Q: The target is a DUF488 family protein from Mycobacterium, and the stretch shown may be one domain of it. Its sequence is: MELNVCRLLARRYQKRLEALTFAPGGRSYPRFMAKTRIRVARVYEDPTSDDGQRILVDRVWPRGFRKDDPRVGIWCKDVAPSKQLRDWYGHKPERFDEFAARYTEELAGSEALAELRKLAKAGPLTLVTATRDVDISQAAVLAKLLRGRP
The starting binder is a minibinder of 92 residues: SEALKEFLQALILIILFFLKEVENAIIVYQFQRKQAKKNYDDDDDEYYMSDEDYEKMMKKAMSEEELKEIIKEAKKEAIKDIKLALIAFLSQ

In silico complex, binder last:
């Protein structure tokens, strides 16, 4: 009799967990098993079960994407670098270290960054960008900030 | 019994994990709503939301107090369920 009560409660809570999925198709369980909390990807790459929440961190919407494209996730354009900094940088590899430092300064006191930190505590994130070389993109700088400096 | 004790411990862990996931779902909801508002307010031709669709979304949006109440009620229900499991355990 006592085991039946506990079994009913366990079944009820498993159903409630399944109902908490954020997206149609329900993938909550793969999120719990993700090995990397913060990922970076190009927005053109297909989502994987390890992505968690995808966050577009570009200032400008990706050309040709429909507004409901699932590859974007949530668009957080306020975290993107300023137009002046982006235009100066031009994605030139020799400028990346200075870009990262100046971008980090722009993010000091940023509400958008604080919100991303809160999201990172809530579960895995994948920062997505249309930039061709993600390793020298603003997404790479953000990922480093989110991984190591709470 | 030892088997029942282990099952009770696992059940409590599942309930606590559920409460954490409720809080996490609310955090994502708040972020998504905030970004949708910011993107609507911006003058960006490639990302358009009609005034009607925006107003519908904002009318259905939960307040911060409503979100806190969801957490509070989930905690109250979890406490009742843990008490039920403990009573069943002690009754053997």
């Amino acid at each position: 009799m006592e085991l039946n009560v506990c079994r009913l409660l366990a079944r009820r809570y498993q159903k409630r967990l399944e109902a908490l999925t954020f997206a149609p198709g329900g993938r909550s369980y793969p999120r719990f098993m993700a090995k990397t909390r913060i990922r970076v990807a190009r927005v053109y790459e297909d989502p994987t079960s390890d992505d968690g929440q995808r966050i577009l961190v570009d200032r400008v919407w990706p050309r040709g994407f429909r507004k409901d494209d699932p590859r974007v996730g949530i668009w957080c354009k306020d975290v993107a670098p300023s137009k002046q900094l982006r235009d100066w940088y031009g994605h030139k590899p020799e400028r990346f270290d200075e870009f990262a430092a100046r971008y980090t300064e722009e993010l000091a006191g940023s509400e958008a960054l604080a919100e991303l930190r809160k999201l990172a505590k809530a579960g895995p994130l994948t920062l997505v960008t249309a930039t061709r070389d993600v390793d020298i993109s603003q997404a790479a700088v953000l990922a480093k900030l989110l991984r190591g400096r709470p | 019994s030892e088997a029942l004790k282990e099952f009770l411990q696992a059940l409590i862990l599942i309930i606590l994990f559920f409460l954490k996931e409720v809080e996490n779902a609310i955090i994502v909801y708040q972020f998504q709503r905030k970004q949708a508002k910011k993107n609507y307010d911006d003058d960006d031709d490639e990302y358009y939301m009609s005034d009607e669709d925006y107003e519908k979304m904002m009318k259905k949006a939960m307040s911060e107090e409503e979100l806190k109440e969801i957490i509070k009620e989930a905690k109250k229900e979890a406490i009742k369920d843990i008490k039920l499991a403990l009573i069943a355990f002690l009754s053997q």
Where on the target does this binder sit?

A: Mostly against two target helices and a loop. One helix, around Val5 to Thr21, mixes greasy residues such as Leu9, Leu17 and Leu20 with Arg12 and Arg16. The other, around Glu111 to Ala122, offers Leu116 and Leu119 beside acidic Glu111 and Glu115. The loop carries Trp61, Lys67 and Trp75. The binder's long first helix covers much of this surface, its following loop reaches the target's basic residues, and its third helix touches the Arg12 and Arg16 side. Structures and outcomes here are all computed: each verdict is a predicted change in binding, and nothing has been measured.

Q: I would like to know how the Phe31→Asn mutant compares with the parent, here the starting design, in affinity for the target. Residue 31 is in the binder's first helix.

A: It is predicted to fall far short of the parent, which stays in place. The parent's Phe31 rests against the target's Ile74, Cys76, Glu115 and Leu119. With Asn, the binder's placement is too uncertain for new contacts to be read. A likely reason is that a polar amide is a poor substitute for an aromatic ring on a largely greasy patch.

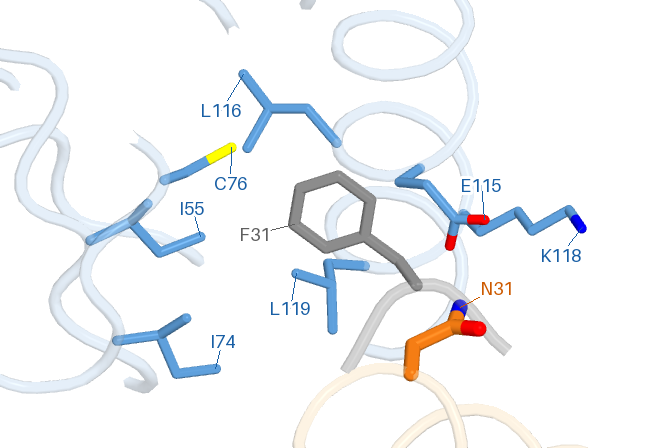
Close-up of Phe31→Asn, with the old side chain gray, the new one orange and target residues, among them Ile74, Cys76, Glu115 and Leu119, blue. These views use one predicted model apiece and draw its polar contacts as dashes; some don't hold up in repeat predictions, and the text doesn't count them.

Q: Would the Phe31→Leu + Glu46→Gly mutant be a stronger or a weaker candidate? Residue 46 lies in the loop after the first helix.

A: Weaker, according to the prediction, so the parent is unchanged. Leu31 still touches the target's Ile74, Glu115 and Leu119 but loses Cys76. Gly46 gives up Glu46's contact with Trp61. The binder also moves a little, gaining a salt bridge from its Glu6 to the target's Arg7 while Phe18 loses Tyr13 and Arg16. Both substitutions remove side-chain bulk, which may contribute, but their effects can't be separated.

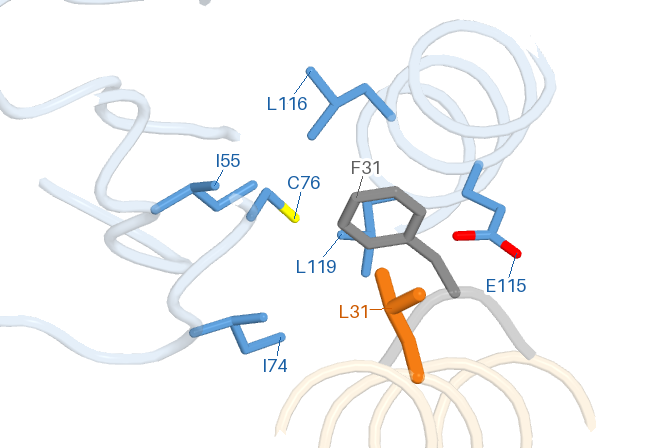
Close-up of Phe31→Leu, with target residues including Ile74, Cys76, Glu115 and Leu119.

Q: Good or bad for binding: Gln9→Asn, in the first helix?

A: Good, by prediction: it ranks better than the parent and becomes the new one. The contacts don't say why. Neither Gln9 nor Asn9 holds on to any target residue, and the only listed changes are losses elsewhere, from the binder's Phe17 to the target's Phe32 and from Ala25 to Phe22.

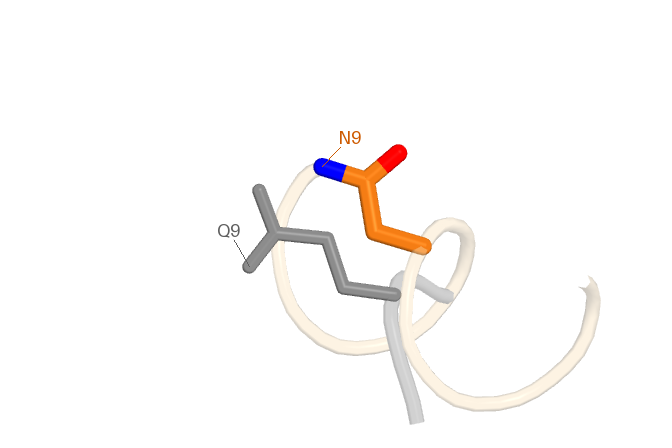
Close-up of Gln9→Asn, where no target residue is close enough to be drawn.

Q: With Asn9 now in the parent, how does the Phe18→Leu + Gln35→Gly mutant compare in affinity? Both positions are in the first helix.

A: It is expected to be far worse, so the parent stays. Phe18 had touched the target's Tyr13, Arg16 and Leu17, and Leu18 keeps none of them. Gln35 had lain against Ile74 and Cys76 and hydrogen-bonded to Glu115, and Gly35, with no side chain, does none of this. The binder's Lys34 and Lys38 also lose salt bridges to Glu111 and Glu115 as the complex shifts. Two contact sites vanish together, so neither can be singled out.

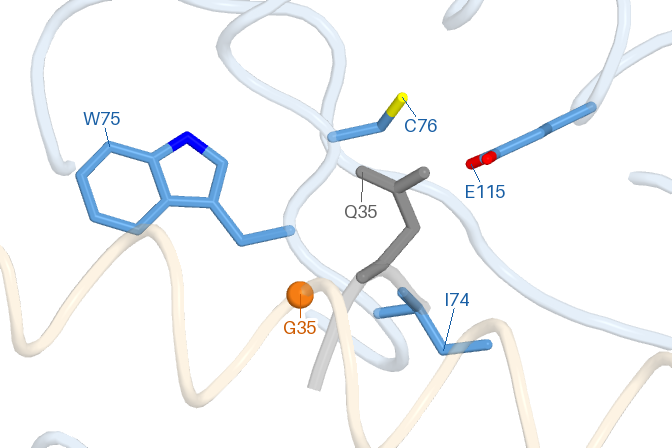
Close-up of Gln35→Gly, with the target's Ile74, Trp75, Cys76 and Glu115.

Q: Would the Ala25→Trp mutant, again in the first helix, be a stronger or a weaker candidate?

A: Neither; the prediction puts it level with the parent, which is kept. Ala25 only grazes the target's Leu20, whereas Trp25 lies firmly against Leu20 and Phe22. The gain in aromatic surface may be offset elsewhere: after a small shift, the binder's Phe31 loses Leu116 and Lys38 loses its salt bridge to Glu115.

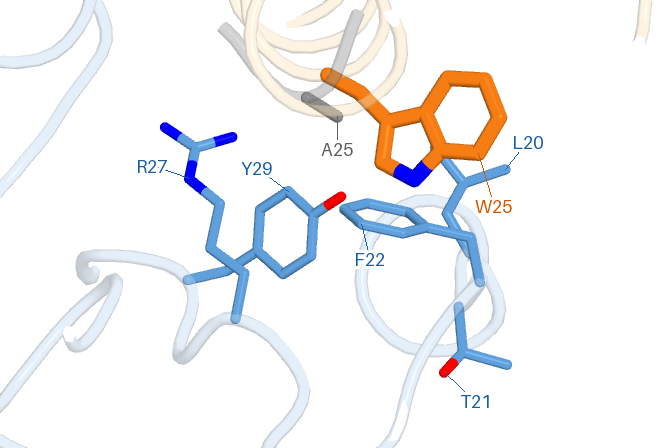
Close-up of Ala25→Trp, with target residues including Leu20, Phe22 and Tyr29.

Q: Good or bad for binding: Phe31→Pro?

A: Bad, and by a wide margin in the prediction, so the parent remains. In this parent, Phe31 touches the target's Ile74, Cys76, Glu115, Leu116 and Leu119. No trustworthy placement emerges for the Pro31 mutant, so its contacts can't be compared. Proline tends to break helices, and this position is inside one, which is a plausible cause.

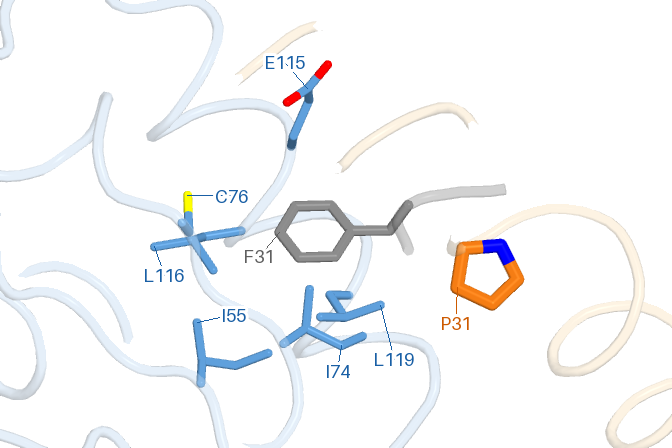
Close-up of Phe31→Pro, the mutant laid onto the earlier design's pose, with target residues including Ile74, Cys76, Leu116 and Leu119.

Q: How does the Phe31→Lys + Lys34→Asn mutant compare with the parent in affinity? Residue 34 is also in the first helix.

A: It is predicted to be far worse, and the parent stands. Lys31 makes none of Phe31's contacts with Ile74, Cys76, Glu115, Leu116 and Leu119. Asn34 forms neither of Lys34's salt bridges, to Glu111 and Glu115. The binder now sits differently on the target. Putting a charge where a greasy ring had been probably hurts, though the lost salt bridges may matter too.

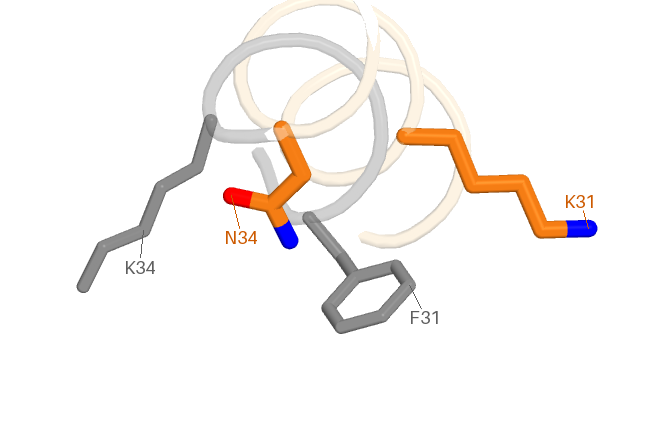
Close-up of Phe31→Lys + Lys34→Asn, the old binder laid onto the new pose, with no target residue close enough to be drawn.

Q: Would the Lys20→Arg + Gln32→Trp mutant, with both changes in the first helix, be a stronger or a weaker candidate?

A: Neither, it seems from the prediction, and the parent is retained. Arg20 picks up the target's Leu20, which Lys20 did not hold. Trp32 touches Ile74, just as Gln32 did, so the larger ring brings no new partner. Elsewhere the binder's Glu6 gains a salt bridge to Arg7, while Ile15 and Phe18 lose Tyr13. Such mixed gains and losses fit a level result.

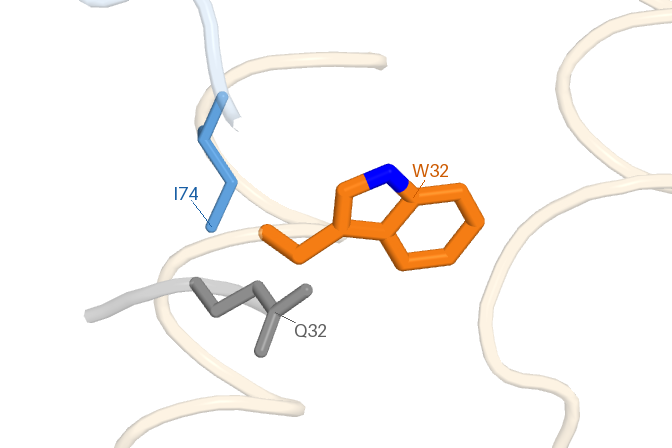
Close-up of Gln32→Trp, with the target's Ile74.

Q: Good or bad for binding: Phe31→Ala + Leu84→Asn? Residue 84 is in the third helix.

A: Neither good nor bad; the pair is predicted to match the parent, which is kept. Ala31 holds only Leu119 of the five target residues Phe31 touched. Asn84 just grazes Val5, where Leu84 made no lasting contact. The binder shifts, and its Glu6 gains a hydrogen bond to Asn4 and a salt bridge to Arg7. Ala is small but still nonpolar, which may be why it is tolerated better than Asn or Lys at 31, though the second substitution clouds that reading.

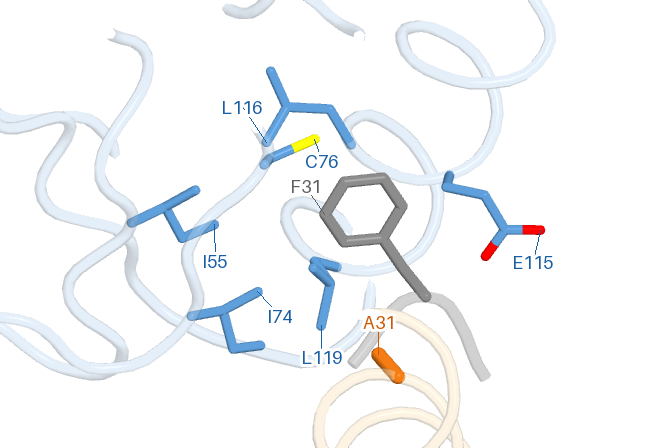
Close-up of Phe31→Ala, with target residues including Ile74, Cys76, Leu116 and Leu119.

Q: How does the Ile14→Thr + Val22→Ile mutant, altered twice in the first helix, compare with the parent in affinity?

A: The two are predicted to be about equal, so the parent stays. Thr14 drops Ile14's faint touch on the target's Tyr13. Ile22, slightly larger than Val22, reaches Tyr13, Arg16 and Leu17, where Val22 only skimmed Leu20. The binder's Ile15 loses Tyr13 in turn. Extra greasy contact at 22 may be balanced by the losses at 14 and 15.

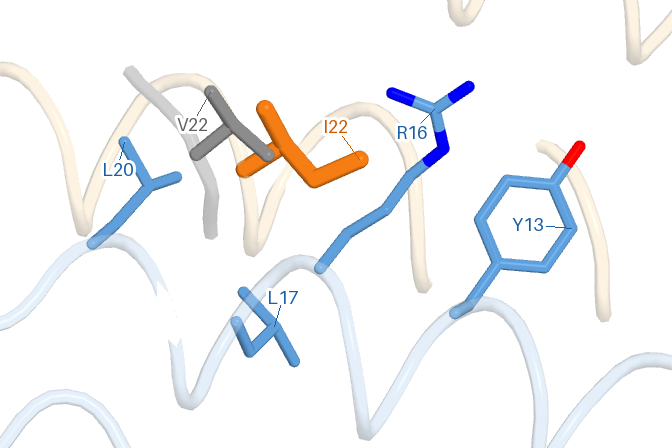
Close-up of Val22→Ile, with the target's Tyr13, Arg16, Leu17 and Leu20.

Q: Would the Phe7→Tyr + Tyr48→Leu mutant be a stronger or a weaker candidate? Residue 7 is near the start of the first helix, and 48 is in the loop.

A: Neither; it is computed to be equivalent, and the parent holds. Phe7 lightly touches the target's Cys6, while Tyr7 settles on Leu3. At 48, Leu makes the same slight contact with Lys67 that Tyr did. The binder's Asp42 and Asp44 gain salt bridges to Arg59, yet no predicted benefit follows, and the contacts don't explain why.

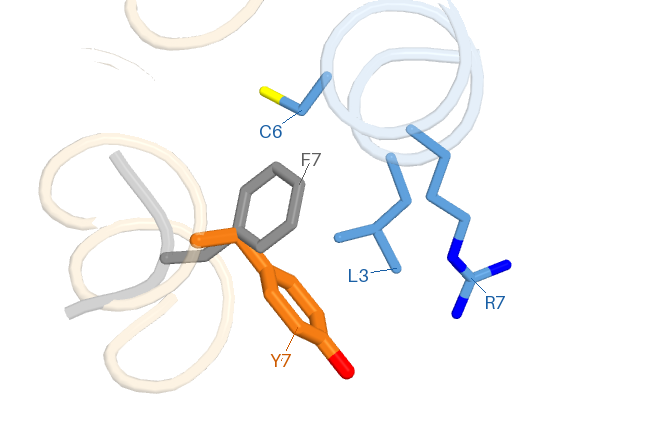
Close-up of Phe7→Tyr, with the target's Leu3, Cys6 and Arg7.

Q: Good or bad for binding: Glu46→Asp + Ile70→Glu? Residue 70 is in the third helix.

A: Good, as predicted: the mutant ranks better and becomes the parent, carrying Asp46 and Glu70 along with Asn9. None of the old or new side chains at 46 and 70 keeps a target contact. Elsewhere the binder's Glu6 gains a hydrogen bond to Asn4 and a salt bridge to Arg7, but Ile15 and Phe18 lose Tyr13, and Phe31 loses Ile74. The cause stays open, as does each substitution's share.

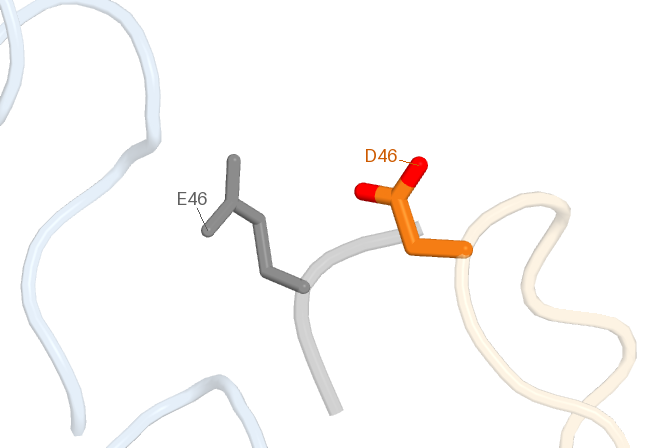
Close-up of Glu46→Asp, the old binder laid onto the new pose, with no target residue close enough to be drawn.

Q: Against this new parent, how does the Ile27→Val + Lys34→Tyr mutant, changed twice in the first helix, compare in affinity?

A: It is predicted to match closely, and the parent is kept. Val27 touches the target's Lys118 and Ala122 exactly as Ile27 did. Tyr34 gives up Lys34's salt bridges to Glu111 and Glu115 and only brushes Glu111. The binder's Asp81 gains a salt bridge to Arg12, which may help make up for the lost charge pairs.

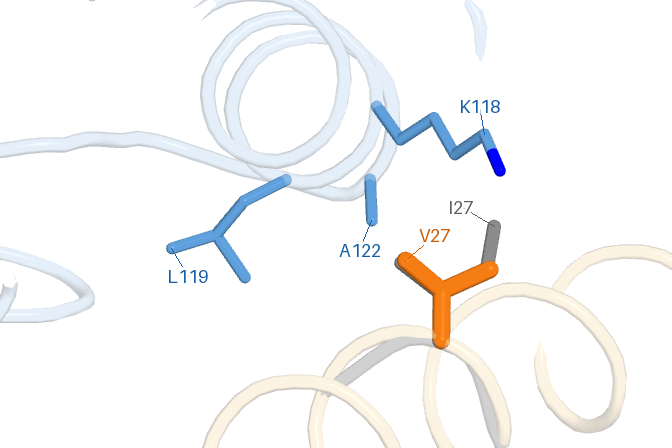
Close-up of Ile27→Val, with the target's Lys118, Leu119 and Ala122.

Q: Would the Ile27→Phe mutant be a stronger or a weaker candidate?

A: Weaker, by prediction, so the parent remains. Phe27 touches the target's Glu115, Lys118 and Leu119 but loses Ala122. Nearby, the binder's Val28 loses Gln53 and Phe31 loses Ile55, although Phe31 regains Ile74. The bulkier ring probably crowds a spot that Ile and Val fill comfortably.

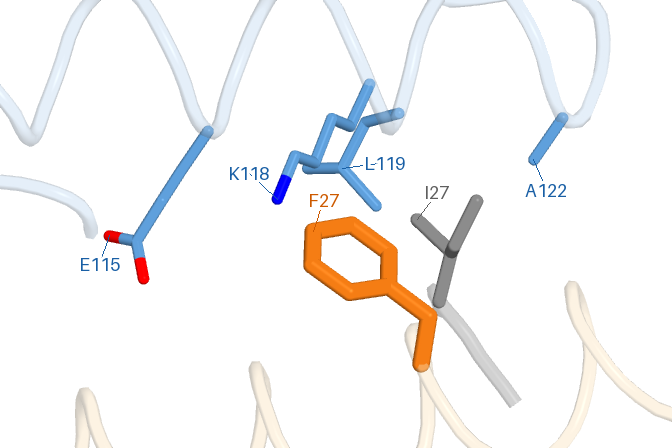
Close-up of Ile27→Phe, with the target's Glu115, Lys118, Leu119 and Ala122.

Q: Good or bad for binding: Lys38→Arg + Asn39→Glu, at the end of the first helix?

A: Neither good nor bad; the prediction is a near tie, and the parent stays. Arg38 keeps the salt bridge to the target's Asp78 but loses the one to Glu115. Glu39 gives up Asn39's contact with Trp75, including a hydrogen bond to its backbone. The binder's Asp44 gains a salt bridge to Arg59 and Tyr40 reaches Lys77, which may compensate.

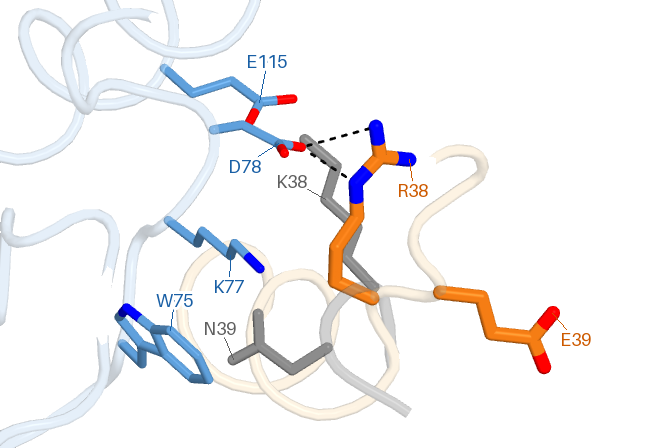
Close-up of Lys38→Arg + Asn39→Glu, with the target's Trp75, Lys77, Asp78 and Glu115.

Q: How does the Phe17→Tyr mutant, in the first helix, compare with the parent in affinity?

A: It is predicted to be on a par, leaving the parent in place. Tyr17 touches the target's Tyr13, Arg16 and Leu20, the same three residues as Phe17. The aromatic ring is retained, so the added hydroxyl seems to make little difference.

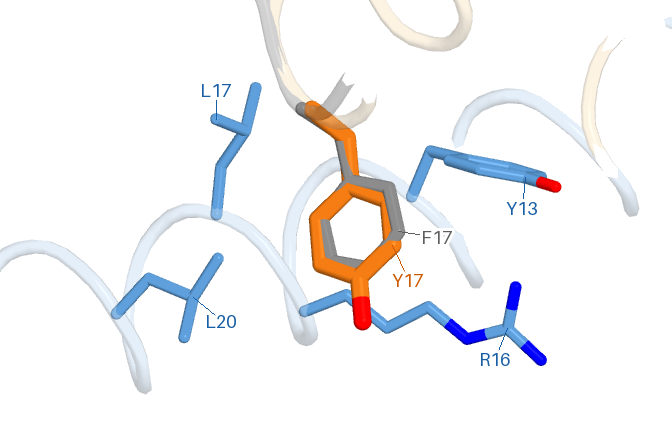
Close-up of Phe17→Tyr, with the target's Tyr13, Arg16, Leu17 and Leu20.

Q: Would the Glu21→Lys + Asp46→Glu mutant be a stronger or a weaker candidate? The second substitution restores the starting residue at 46.

A: Stronger, the prediction says, so it becomes the parent. Glu46 forms salt bridges with the target's Arg59 and Arg86 and touches Val60 and Lys83, while Asp46 reached nothing. Lys21 stays on Leu20 but sits near the like charge of Arg16. The binder's Asp44 also pairs with Arg59, and Glu77 with Arg16. The longer acid among basic residues is the likelier source of the gain, but the pair was not separated.

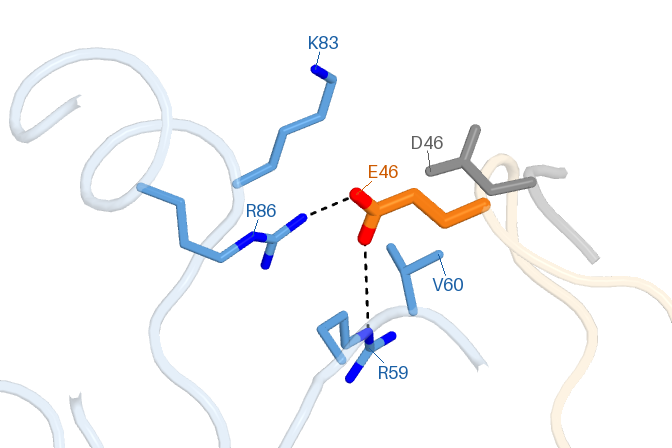
Close-up of Asp46→Glu, with the target's Arg59, Val60, Lys83 and Arg86.

Q: Good or bad for binding: Glu73→Asn, in the third helix?

A: Neither; it is predicted to equal the parent, which stays. Neither Glu73 nor Asn73 has a lasting target contact, so a small effect is unsurprising.

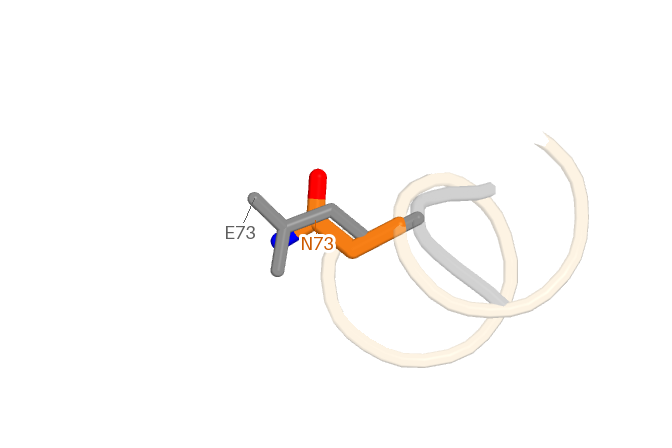
Close-up of Glu73→Asn, where no target residue is close enough to be drawn.

Q: Which design ends up on top, and how does it differ from the start?

A: The Glu21→Lys + Asp46→Glu mutant does. It differs from the start by Gln9→Asn, Glu21→Lys and Ile70→Glu, with Glu46 back in place, and is predicted to be far better than the start.
Its sequence is: SEALKEFLNALILIILFFLKKVENAIIVYQFQRKQAKKNYDDDDDEYYMSDEDYEKMMKKAMSEEELKEEIKEAKKEAIKDIKLALIAFLSQ

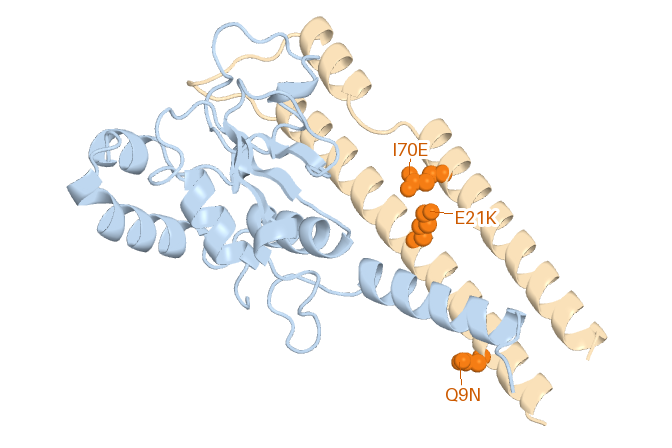
The whole final complex, target pale blue and binder pale orange, with side chains that differ from the start as orange spheres.

Q: What, then, does this target want from a binder?

A: The predictions favor a first helix with a greasy face. At 31, a nonpolar side chain suits the patch around Ile55, Cys76, Leu116 and Leu119. Asn and Pro fare very badly there, as does Lys in a double mutant, while Ala holds level alongside another change. Position 27 favors Ile or Val over Phe, and 17 accepts Phe or Tyr.

Charge should complement the target. Glu46 suits the basic group of Arg59, Lys83 and Arg86, and Asp44, Glu77 and Asp81 also face basic residues. Lys34 and Lys38 pair with acidic ones, yet changes there can be tolerated. Removing Phe18 and Gln35 together is best avoided, though which matters more is unknown. Asn9 is favored and Glu70 came with a gain, both without a contact to explain them, and Lys21's own value is unsettled.